The starting design was a 78-residue minibinder set against an acetyltransferase of the GNAT family from Eubacteriales. It presented a helix and parts of its sheet to the target, and its C-terminal tail lay along a target strand. All structures and changes in binding described here were computational predictions, unconfirmed by measurement.

Target sequence: MVAYYLDNRKIVGYYSLLLQEDNQCELNNLSVLPDYRHNNIGTALLNDAFIRAKNMGCVKINIGIVEENKILRKWYEDNGFTHTGIKKYDFFPFTCGYMEKPLQSKF

Starting binder sequence: DERDYVDIYVKKEGNVKKLYVVVFDEKGNKHVYVYTYKVLTPSDLIDFKDRILEKYDRFVRLFFVNGKGREFAVQLNV

Predicted starting complex, target first:
């Protein structure tokens, strides 16, 4: 599933969710246009992703990040993600960082 | 619909990294553009993705492809 953030019918941000095994999901492709990054659009999209993941029955949301981007890691930590490990892959030009956030059912 | 996306595939081919940009036009015709980097930094890839997003005004999907052709998604920036 995908979600968009629009400004005057222009795509300025988006994300996607991929269902995984064991009632988990992966947050993919969270992105905001450079000129819009100062306006909490990324956080709004992320919070929308938490709601949609819960509604899909997910108990945990997972991400992979470019580990070398420490600002990105901090941002996800500030939004309730925990860093769980790193891995270098032959095909990946950077280090892959893994992070996760437990989700709680709404009442 | 494949016309709603632009897909970027990052592949290591020998000593270079290639970025394959796959775009379907309004008629549904597939176009593939290839860009080559000897050295690809995280900042280079972020800038590239941002330019593609601005150019096409579509959802941009980014995949890293292993030697067996399997595709992986990884977050570059906020």
């Amino acid at each position: 599933m995908v979600a968009y953030y629009l400004d005057n019918r222009k795509i300025v941000g988006y994300y996607s969710l991929l269902l995984q095994e064991d009632n988990q999901c992966e947050l993919n492709n969270l992105s905001v246009l450079p000129d819009y990054r100062h306006n909490n659009i990324g956080t709004a999209l992320l919070n929308d992703a938490f709601i949609r993941a819960k509604n899909m029955g997910c108990v945990k949301i997972n991400i992979g990040i470019v580990e070398e981007n420490k600002i990105l890691r901090k941002w996800y930590e500030d939004n309730g993600f925990t860093h769980t490990g790193i891995k270098k892959y032959d095909f990946f030009p950077f280090t892959c960082g893994y992070m996760e956030k437990p989700l709680q059912s709404k009442f | 619909d494949e016309r709603d996306y632009v897909d970027i595939y990052v592949k290591k081919e020998g000593n270079v990294k290639k970025l394959y940009v796959v775009v379907f036009d309004e008629k549904g015709n597939k176009h593939v553009y290839v860009y080559t980097y000897k050295v690809l930094t995280p900042s280079d890839l972020i800038d590239f993705k941002d330019r593609i997003l601005e150019k096409y005004d579509r959802f941009v999907r980014l995949f890293f492809v292993n030697g067996k052709g399997r595709e992986f998604a990884v977050q570059l920036n906020v």

In the binder's tail, Gln75 formed backbone hydrogen bonds with target Gly64 and Val66, while Val78 rested against target Leu72 and Trp75. Binder Phe64, Asn66 and Phe72, together with Pro42 and Leu45 from the helix, met an aromatic target loop running from Phe91 to Phe94. Nearby, binder Lys12 formed a salt bridge with target Asp90.

The first candidate was Lys49Ile + Arg61His + Phe72Val. Lys49 in the binder's helix had grazed target Ser31, Arg61 in its fourth strand had brushed target Asn29, and Phe72 in its fifth had leaned on target Phe91. This was a poorer predicted binder than the start. It could not be placed reliably on the target, so the cause remained open.

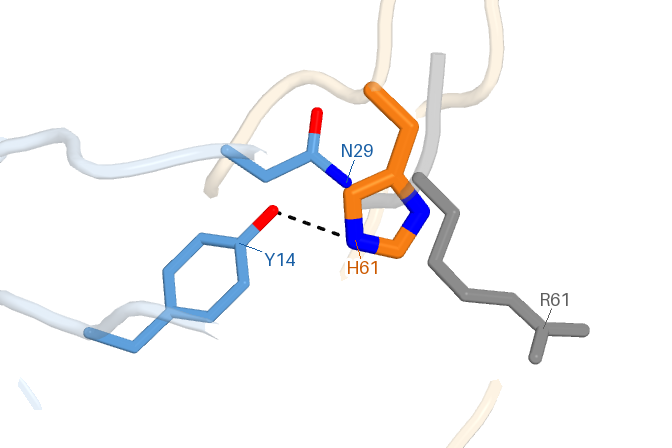
Arg61His near target Tyr14 and Asn29, with the old side chain in gray, the new one in orange and target residues in blue. Each close-up shows one of several predicted models, with close polar atoms joined by dashes; the description keeps to bonds found in a majority of the models.

Asp4Glu + Leu62Tyr + Asn77Phe altered two loop residues with only faint target contacts, plus Leu62, whose backbone hydrogen-bonded to target Asn29. It underperformed the start badly in silico. No dependable model of the complex emerged to show which mutation was responsible.

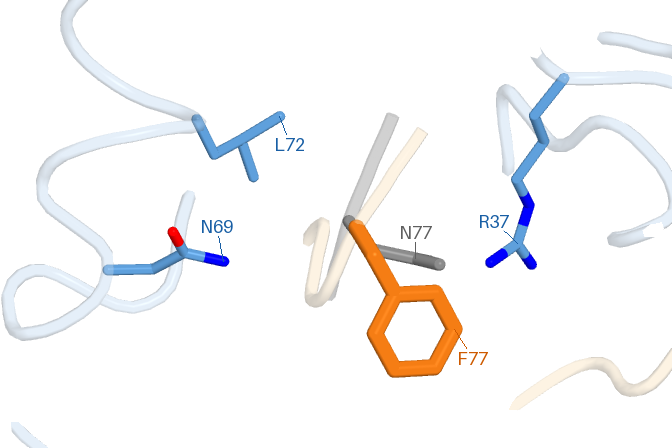
Asn77Phe with target Arg37, Asn69 and Leu72.

Arg61Leu + Ala73Glu + Val78Ala revisited binder position 61, added a charge where Ala73 met target Asn28, and trimmed the valine beside target Leu72 and Trp75. The combination was predicted to be very harmful. Its placement was uncertain, leaving lost hydrophobic contact at the tail's tip as only one possible explanation.

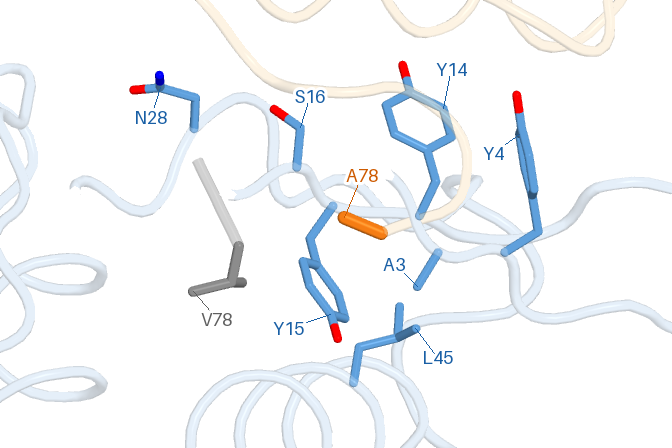
Val78Ala, with the variant overlaid on the starting pose and target residues including Tyr4, Tyr14 and Asn28.

In Val60Phe + Leu62Arg + Phe72Trp, larger side chains replaced two strand residues near target Asn29 and the ring touching target Phe91. The result was a much poorer predicted binder than the start. Crowding was plausible, but there was no trustworthy pose in which to check it.

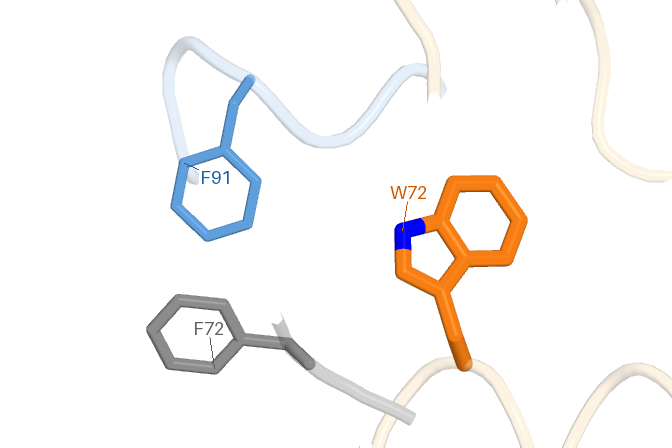
Phe72Trp beside target Phe91, with the variant overlaid on the starting pose.

Lys49Ile + Asn66Met made two polar binder positions hydrophobic, one near target Ser31 and the other against target Phe91. This pair was predicted to be strongly harmful. Its position on the target was unresolved, and although Lys49Ile had now appeared in two losing candidates, neither isolated it.

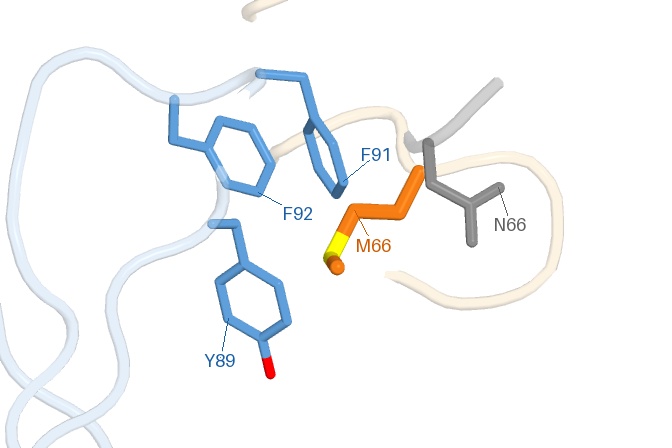
Asn66Met with target Tyr89, Phe91 and Phe92.

Next came Val60Thr + Phe72Tyr + Val74Asn. Binder Val60 had skimmed target Asn29, Phe72 had touched target Phe91, and Val74 had nestled among target Ile65, Val66, Phe92 and Cys96. The candidate underperformed the start in silico and gave no reliable pose. A polar amide may have been a poor match for the greasy surroundings of Val74.

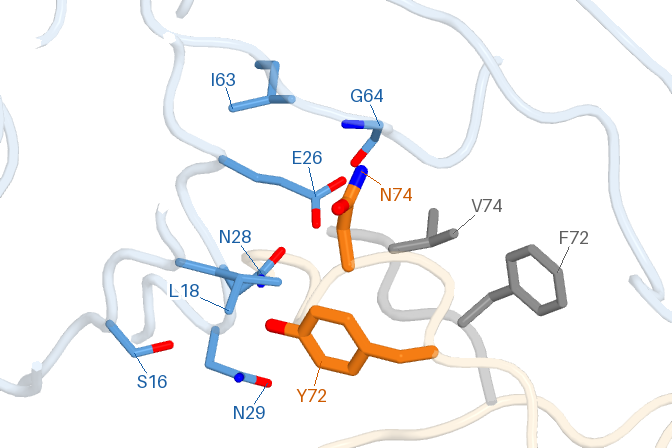
Val74Asn and Phe72Tyr, overlaid on the starting pose, with target residues including Asn28, Ile63 and Gly64.

Asp4Ser + Phe64Gln changed a residue at the fringe of target Tyr4 and a fourth-strand ring lying against target Phe91, Phe92 and Pro93. It was a far poorer predicted binder than the start. The new contacts could not be established, though removing an aromatic partner from that loop seemed the likelier cost.

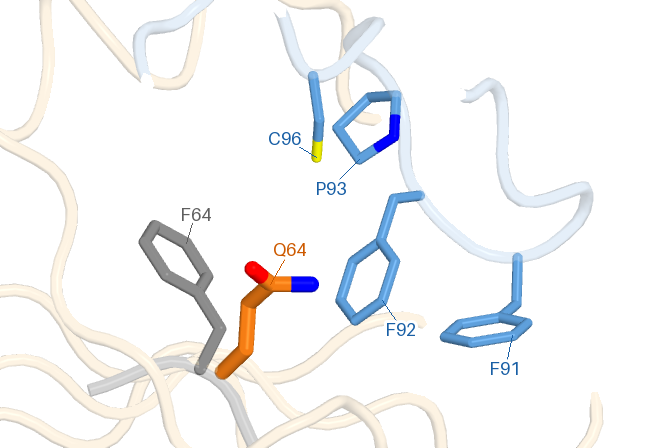
Phe64Gln with target Phe91, Phe92, Pro93 and Cys96.

Lys17Trp + Ala73His replaced a second-strand lysine that scarcely reached target Pro93 and the alanine next to target Asn28. It outperformed the start in silico and became the best design so far. Trp17 lay against target Phe91, Phe92 and Pro93, while His73 kept the alanine's partner. The broad indole ring probably suited this nonpolar loop, although the two mutations were not separated. The gain came despite the loss of binder Lys12's salt bridge.

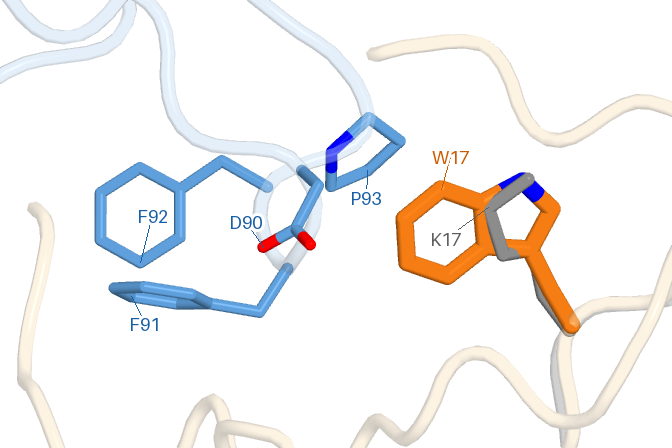
Lys17Trp with target Asp90, Phe91, Phe92 and Pro93.

On that background, Leu53Ala + Phe59Val + Leu62Val shrank three side chains. Binder Leu53 had touched target Tyr14 and Leu33, Phe59 had spread across the target sheet around Tyr4 and Tyr14, and Leu62 had held its backbone bond to target Asn29. The set was predicted to be helpful and was carried forward. Ala53 now met target Pro34, Val59 settled on target Ile11, Val12, Gly13 and Leu33, and Val62 kept the bond. Binder Asp4 and Tyr5 also reached target Ile11, suggesting that less bulk let this side of the binder reseat itself.

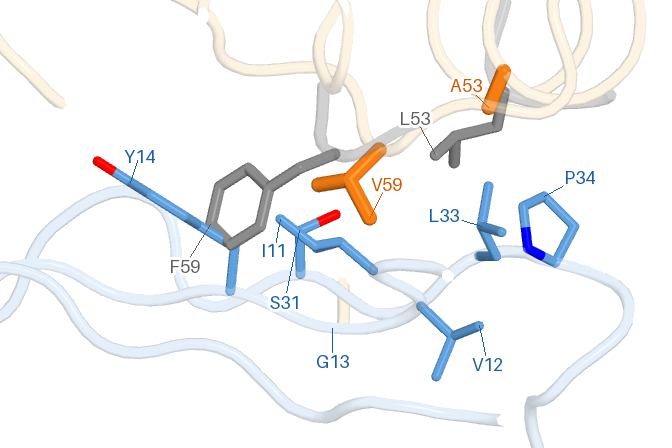
Phe59Val and Leu53Ala, with the earlier binder overlaid on the new pose, near target Ile11, Tyr14, Leu33 and Pro34.

Trp17Tyr + Lys49Glu + Val78Leu changed the tryptophan on the aromatic loop, a lysine now hydrogen-bonded to target Ser31 but close to target Arg37, and the valine against target Leu72 and Trp75. In silico, it fell far below the best design so far. Tyr17 missed target Phe91, and Leu78 exchanged target Leu72 for Leu30. Glu49 found no stable partner, even though the charge reversal might have been expected to attract the arginine. Any of these changes could have contributed.

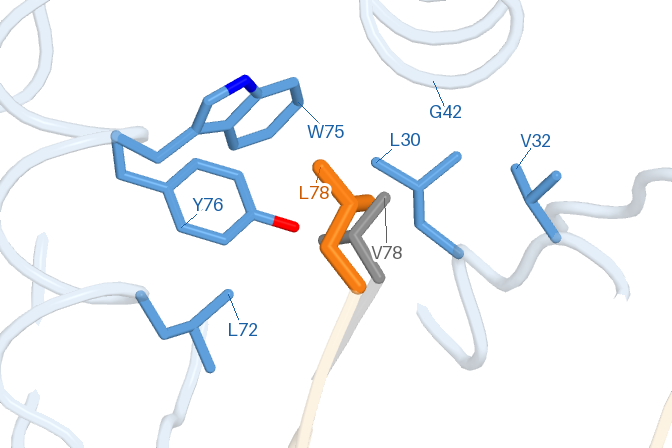
Val78Leu with target Leu30, Leu72 and Trp75.

Phe63Ile + Phe64Asp replaced adjacent binder rings, the first hardly touching target Asn29 and the second resting on target Phe92, Pro93 and Phe94. The pair was predicted to be harmful. Neither new residue held a steady contact, and a charged aspartate was probably ill suited to the nonpolar loop.

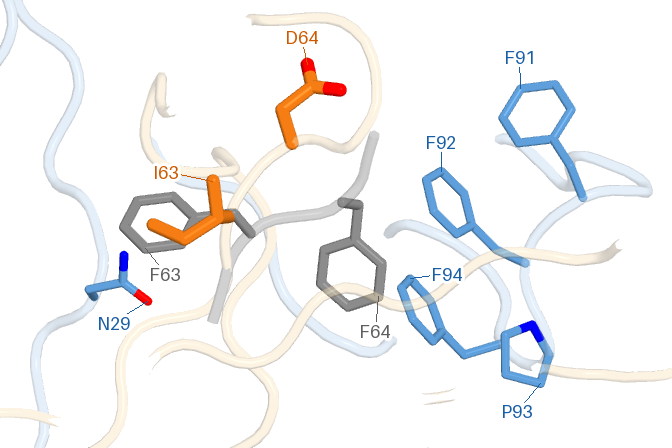
Phe64Asp and Phe63Ile with target Asn29 and the loop from Phe91 to Phe94.

Gln75Phe altered a single tail residue. Besides pairing with the target strand, the glutamine had hydrogen-bonded to target Tyr76 and to the backbone of target Leu27 and Leu30. The candidate was a much poorer predicted binder than the best design so far. Phe75 kept the strand pairing and pressed against target Leu27 through Leu30, Ile63, Ile65 and Tyr76, but the side-chain hydrogen bonds were gone. The site apparently needed a polar group, less bulk or both.

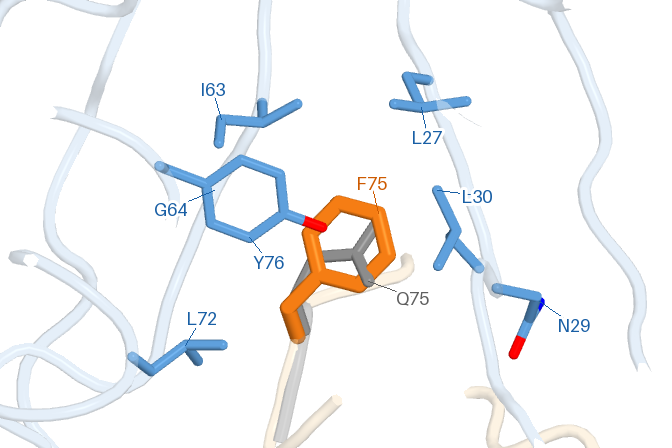
Gln75Phe with target Leu27, Leu30, Ile63 and Tyr76.

Ala53Trp + Val78Trp put large rings where the binder's helix met target Pro34 and its tail met target Leu72 and Trp75. This candidate underperformed in silico. Both tryptophans touched more of the target, yet position 78 lost its backbone bond to target Arg37, and binder Asp4 and Tyr5 left target Ile11. The added bulk may have disturbed the fit elsewhere.

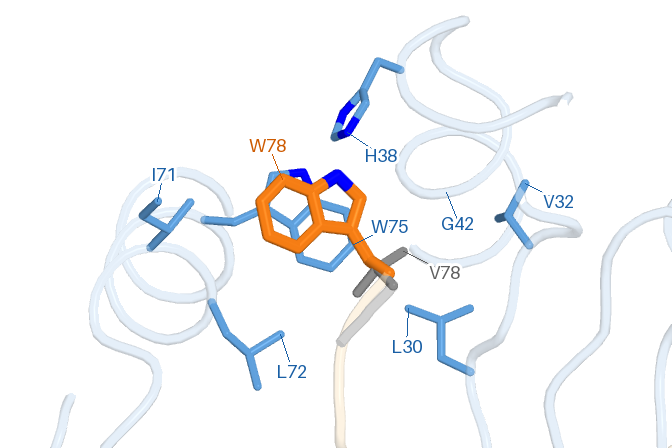
Val78Trp with target His38, Ile71, Leu72 and Trp75.

Phe64Arg changed only the ring facing target Phe92, Pro93 and Phe94, and it was predicted to be harmful. The arginine lay along target Phe91 and Phe92 but no longer reached Pro93 or Phe94. Together with the glutamine and aspartate candidates, this suggested that binder position 64 needed a hydrophobic, perhaps specifically aromatic, side chain.

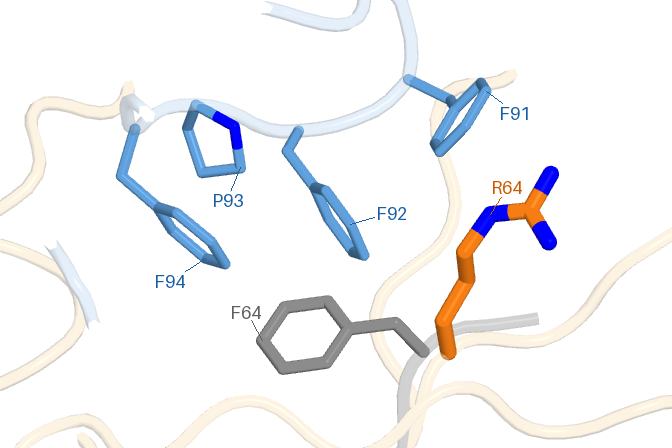
Phe64Arg with target Phe91, Phe92, Pro93 and Phe94.

Gln75Ser returned to the glutamine that bonded to target Leu27, Leu30 and Tyr76. It gave a better predicted binder, which became the best design so far. Ser75 gave up the bonds to the two leucines but preserved the strand pairing and the bond to target Tyr76, fitting against target Ile63 and Ile65. Binder Leu76 gained contact with target Val66, as did Val78 with target Leu30. Unlike phenylalanine, a small hydroxyl-bearing side chain could satisfy the tyrosine, and it probably let the tail settle more comfortably.

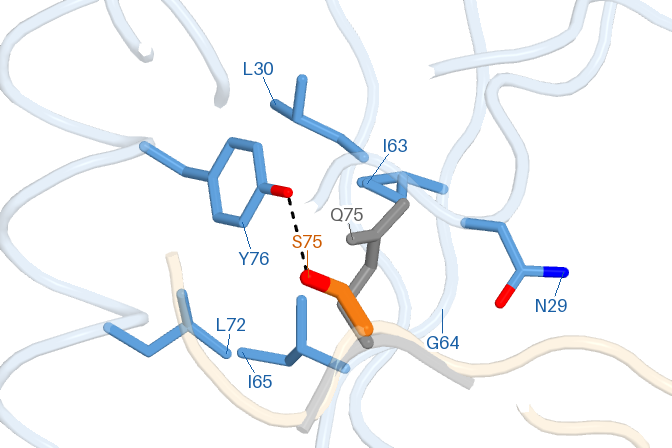
Gln75Ser with target Ile63, Gly64, Ile65 and Tyr76.

Arg58Tyr + Arg61Trp + His73Tyr followed. Binder Arg58 had grazed target Leu33, Arg61 had by now formed a hydrogen bond with target Tyr14, and His73 had rested on target Asn28. The candidate underperformed by a wide margin in silico. Both new tyrosines kept the old contacts, whereas Trp61 touched target Val2, Tyr14 and Ser16 without the arginine's bond. Binder Tyr5 also lost its packing, making position 61 a plausible but unproven cause.

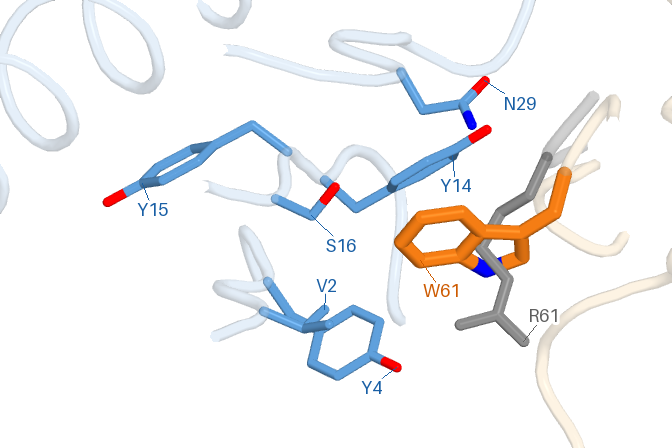
Arg61Trp with target Val2, Tyr14 and Ser16.

Pro42Tyr + Phe63Tyr + Val78Ile involved the helix proline on target Glu68 and Phe94, a ring near target Asn29, and the valine among target Leu30, Leu72 and Trp75. Together they were predicted to be highly harmful. Tyr42 gained a hydrogen bond to target Asn69, Tyr63 stayed peripheral, and Ile78 lost target Leu30. Binder Leu45, Lys49 and Glu54 all lost contacts, hinting that the larger residue at position 42 had displaced the helix.

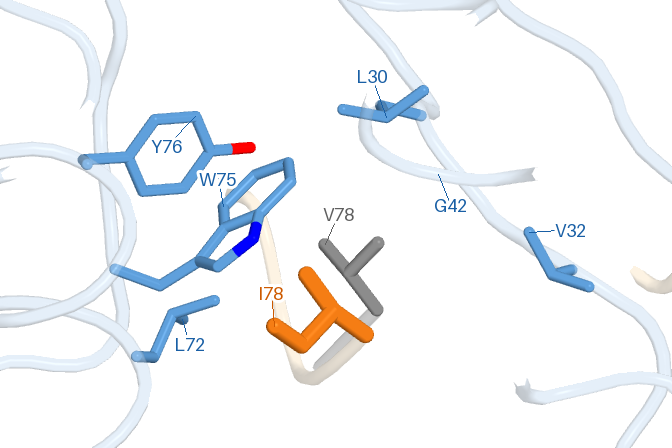
Val78Ile with target Leu30, Leu72 and Trp75.

Asp4Lys + Tyr5Leu + His73Val changed the N-terminal pair covering target Ile11 and Tyr14, along with the histidine on target Asn28. It outperformed the best design so far in silico and took its place. Each new residue kept its predecessor's partners, so the direct contacts did not explain the gain. Elsewhere, binder Val59 regained target Leu33 and Arg61 came to rest against target Asn29.

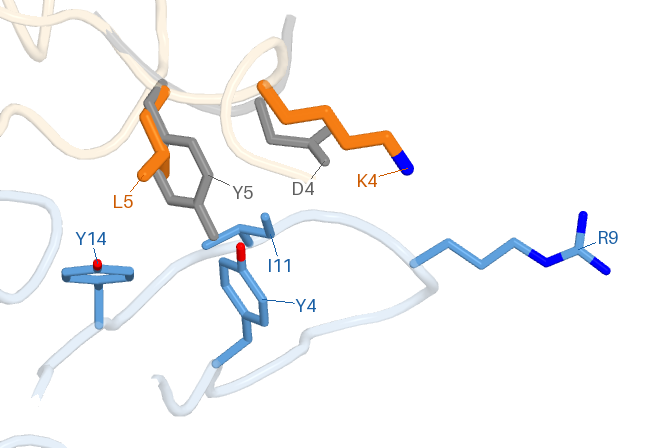
Tyr5Leu and Asp4Lys with target Tyr4, Arg9, Ile11 and Tyr14.

Arg61Thr shortened the side chain that hydrogen-bonded to target Tyr14 and lay against both that ring and target Asn29. This one mutation made a far poorer predicted binder. Thr61 bonded to target Asn29 but lost Tyr14, and the backbone bond from binder Val62 to target Asn29 disappeared. Arginine's combination of reach and hydrogen bonding probably mattered, consistent with the losing candidates that carried histidine, leucine or tryptophan here.

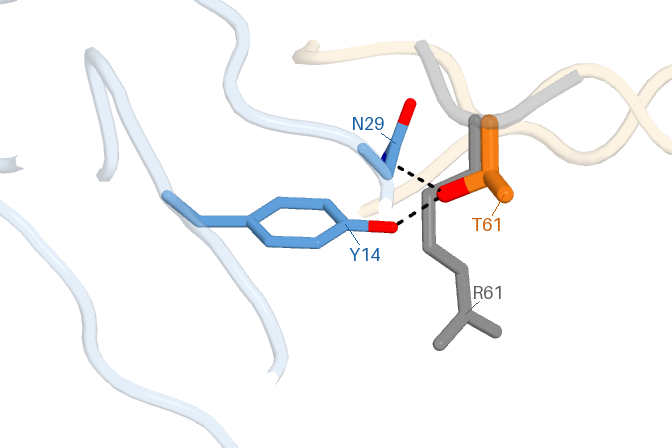
Arg61Thr with target Tyr14 and Asn29.

The best design overall therefore carried Asp4Lys + Tyr5Leu + Lys17Trp + Leu53Ala + Phe59Val + Leu62Val + Ala73Val + Gln75Ser. It was a far better predicted binder than the start, with a confidently modelled interface.

Final binder sequence: DERKLVDIYVKKEGNVWKLYVVVFDEKGNKHVYVYTYKVLTPSDLIDFKDRIAEKYDRVVRVFFVNGKGREFVVSLNV

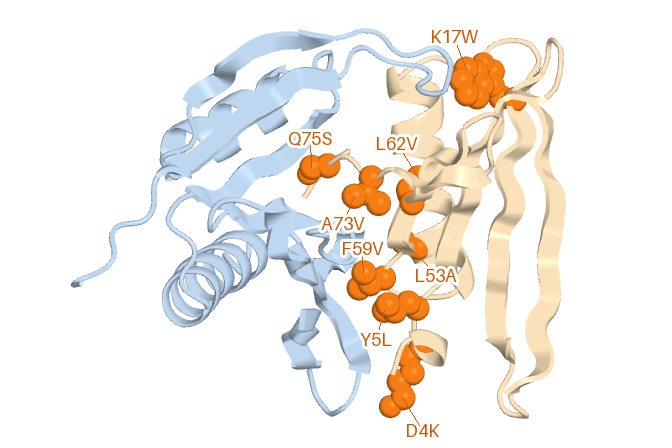
The final complex, with the target in pale blue, the binder in pale orange and side chains that differ from the start as orange spheres.

Against this target, the predictions favored covering the loop from Phe91 to Phe94 with aromatic side chains, supplied by binder Trp17, Phe64 and Phe72 and supported by Pro42 and Leu45. They also favored a tail paired with the backbone of target Gly64 and Val66, carrying a hydrophobic Val74, a small polar Ser75 for target Tyr76, and a compact Val78. Near target Tyr14 and Asn29 they preferred the long, hydrogen-bonding binder Arg61, alongside smaller residues at binder positions 53, 59 and 62.

The changes to avoid, by the same predictions, were polar or charged residues at binder position 64, a bulky ring at 75 and loss of the arginine at 61, each supported by a single mutation. Every candidate that replaced binder Lys49, Phe72 or Val78 also fared worse, though always in company with other mutations. Touching more of the target was not enough in itself: the favored side chains fitted the space available and preserved the key hydrogen bonds around them.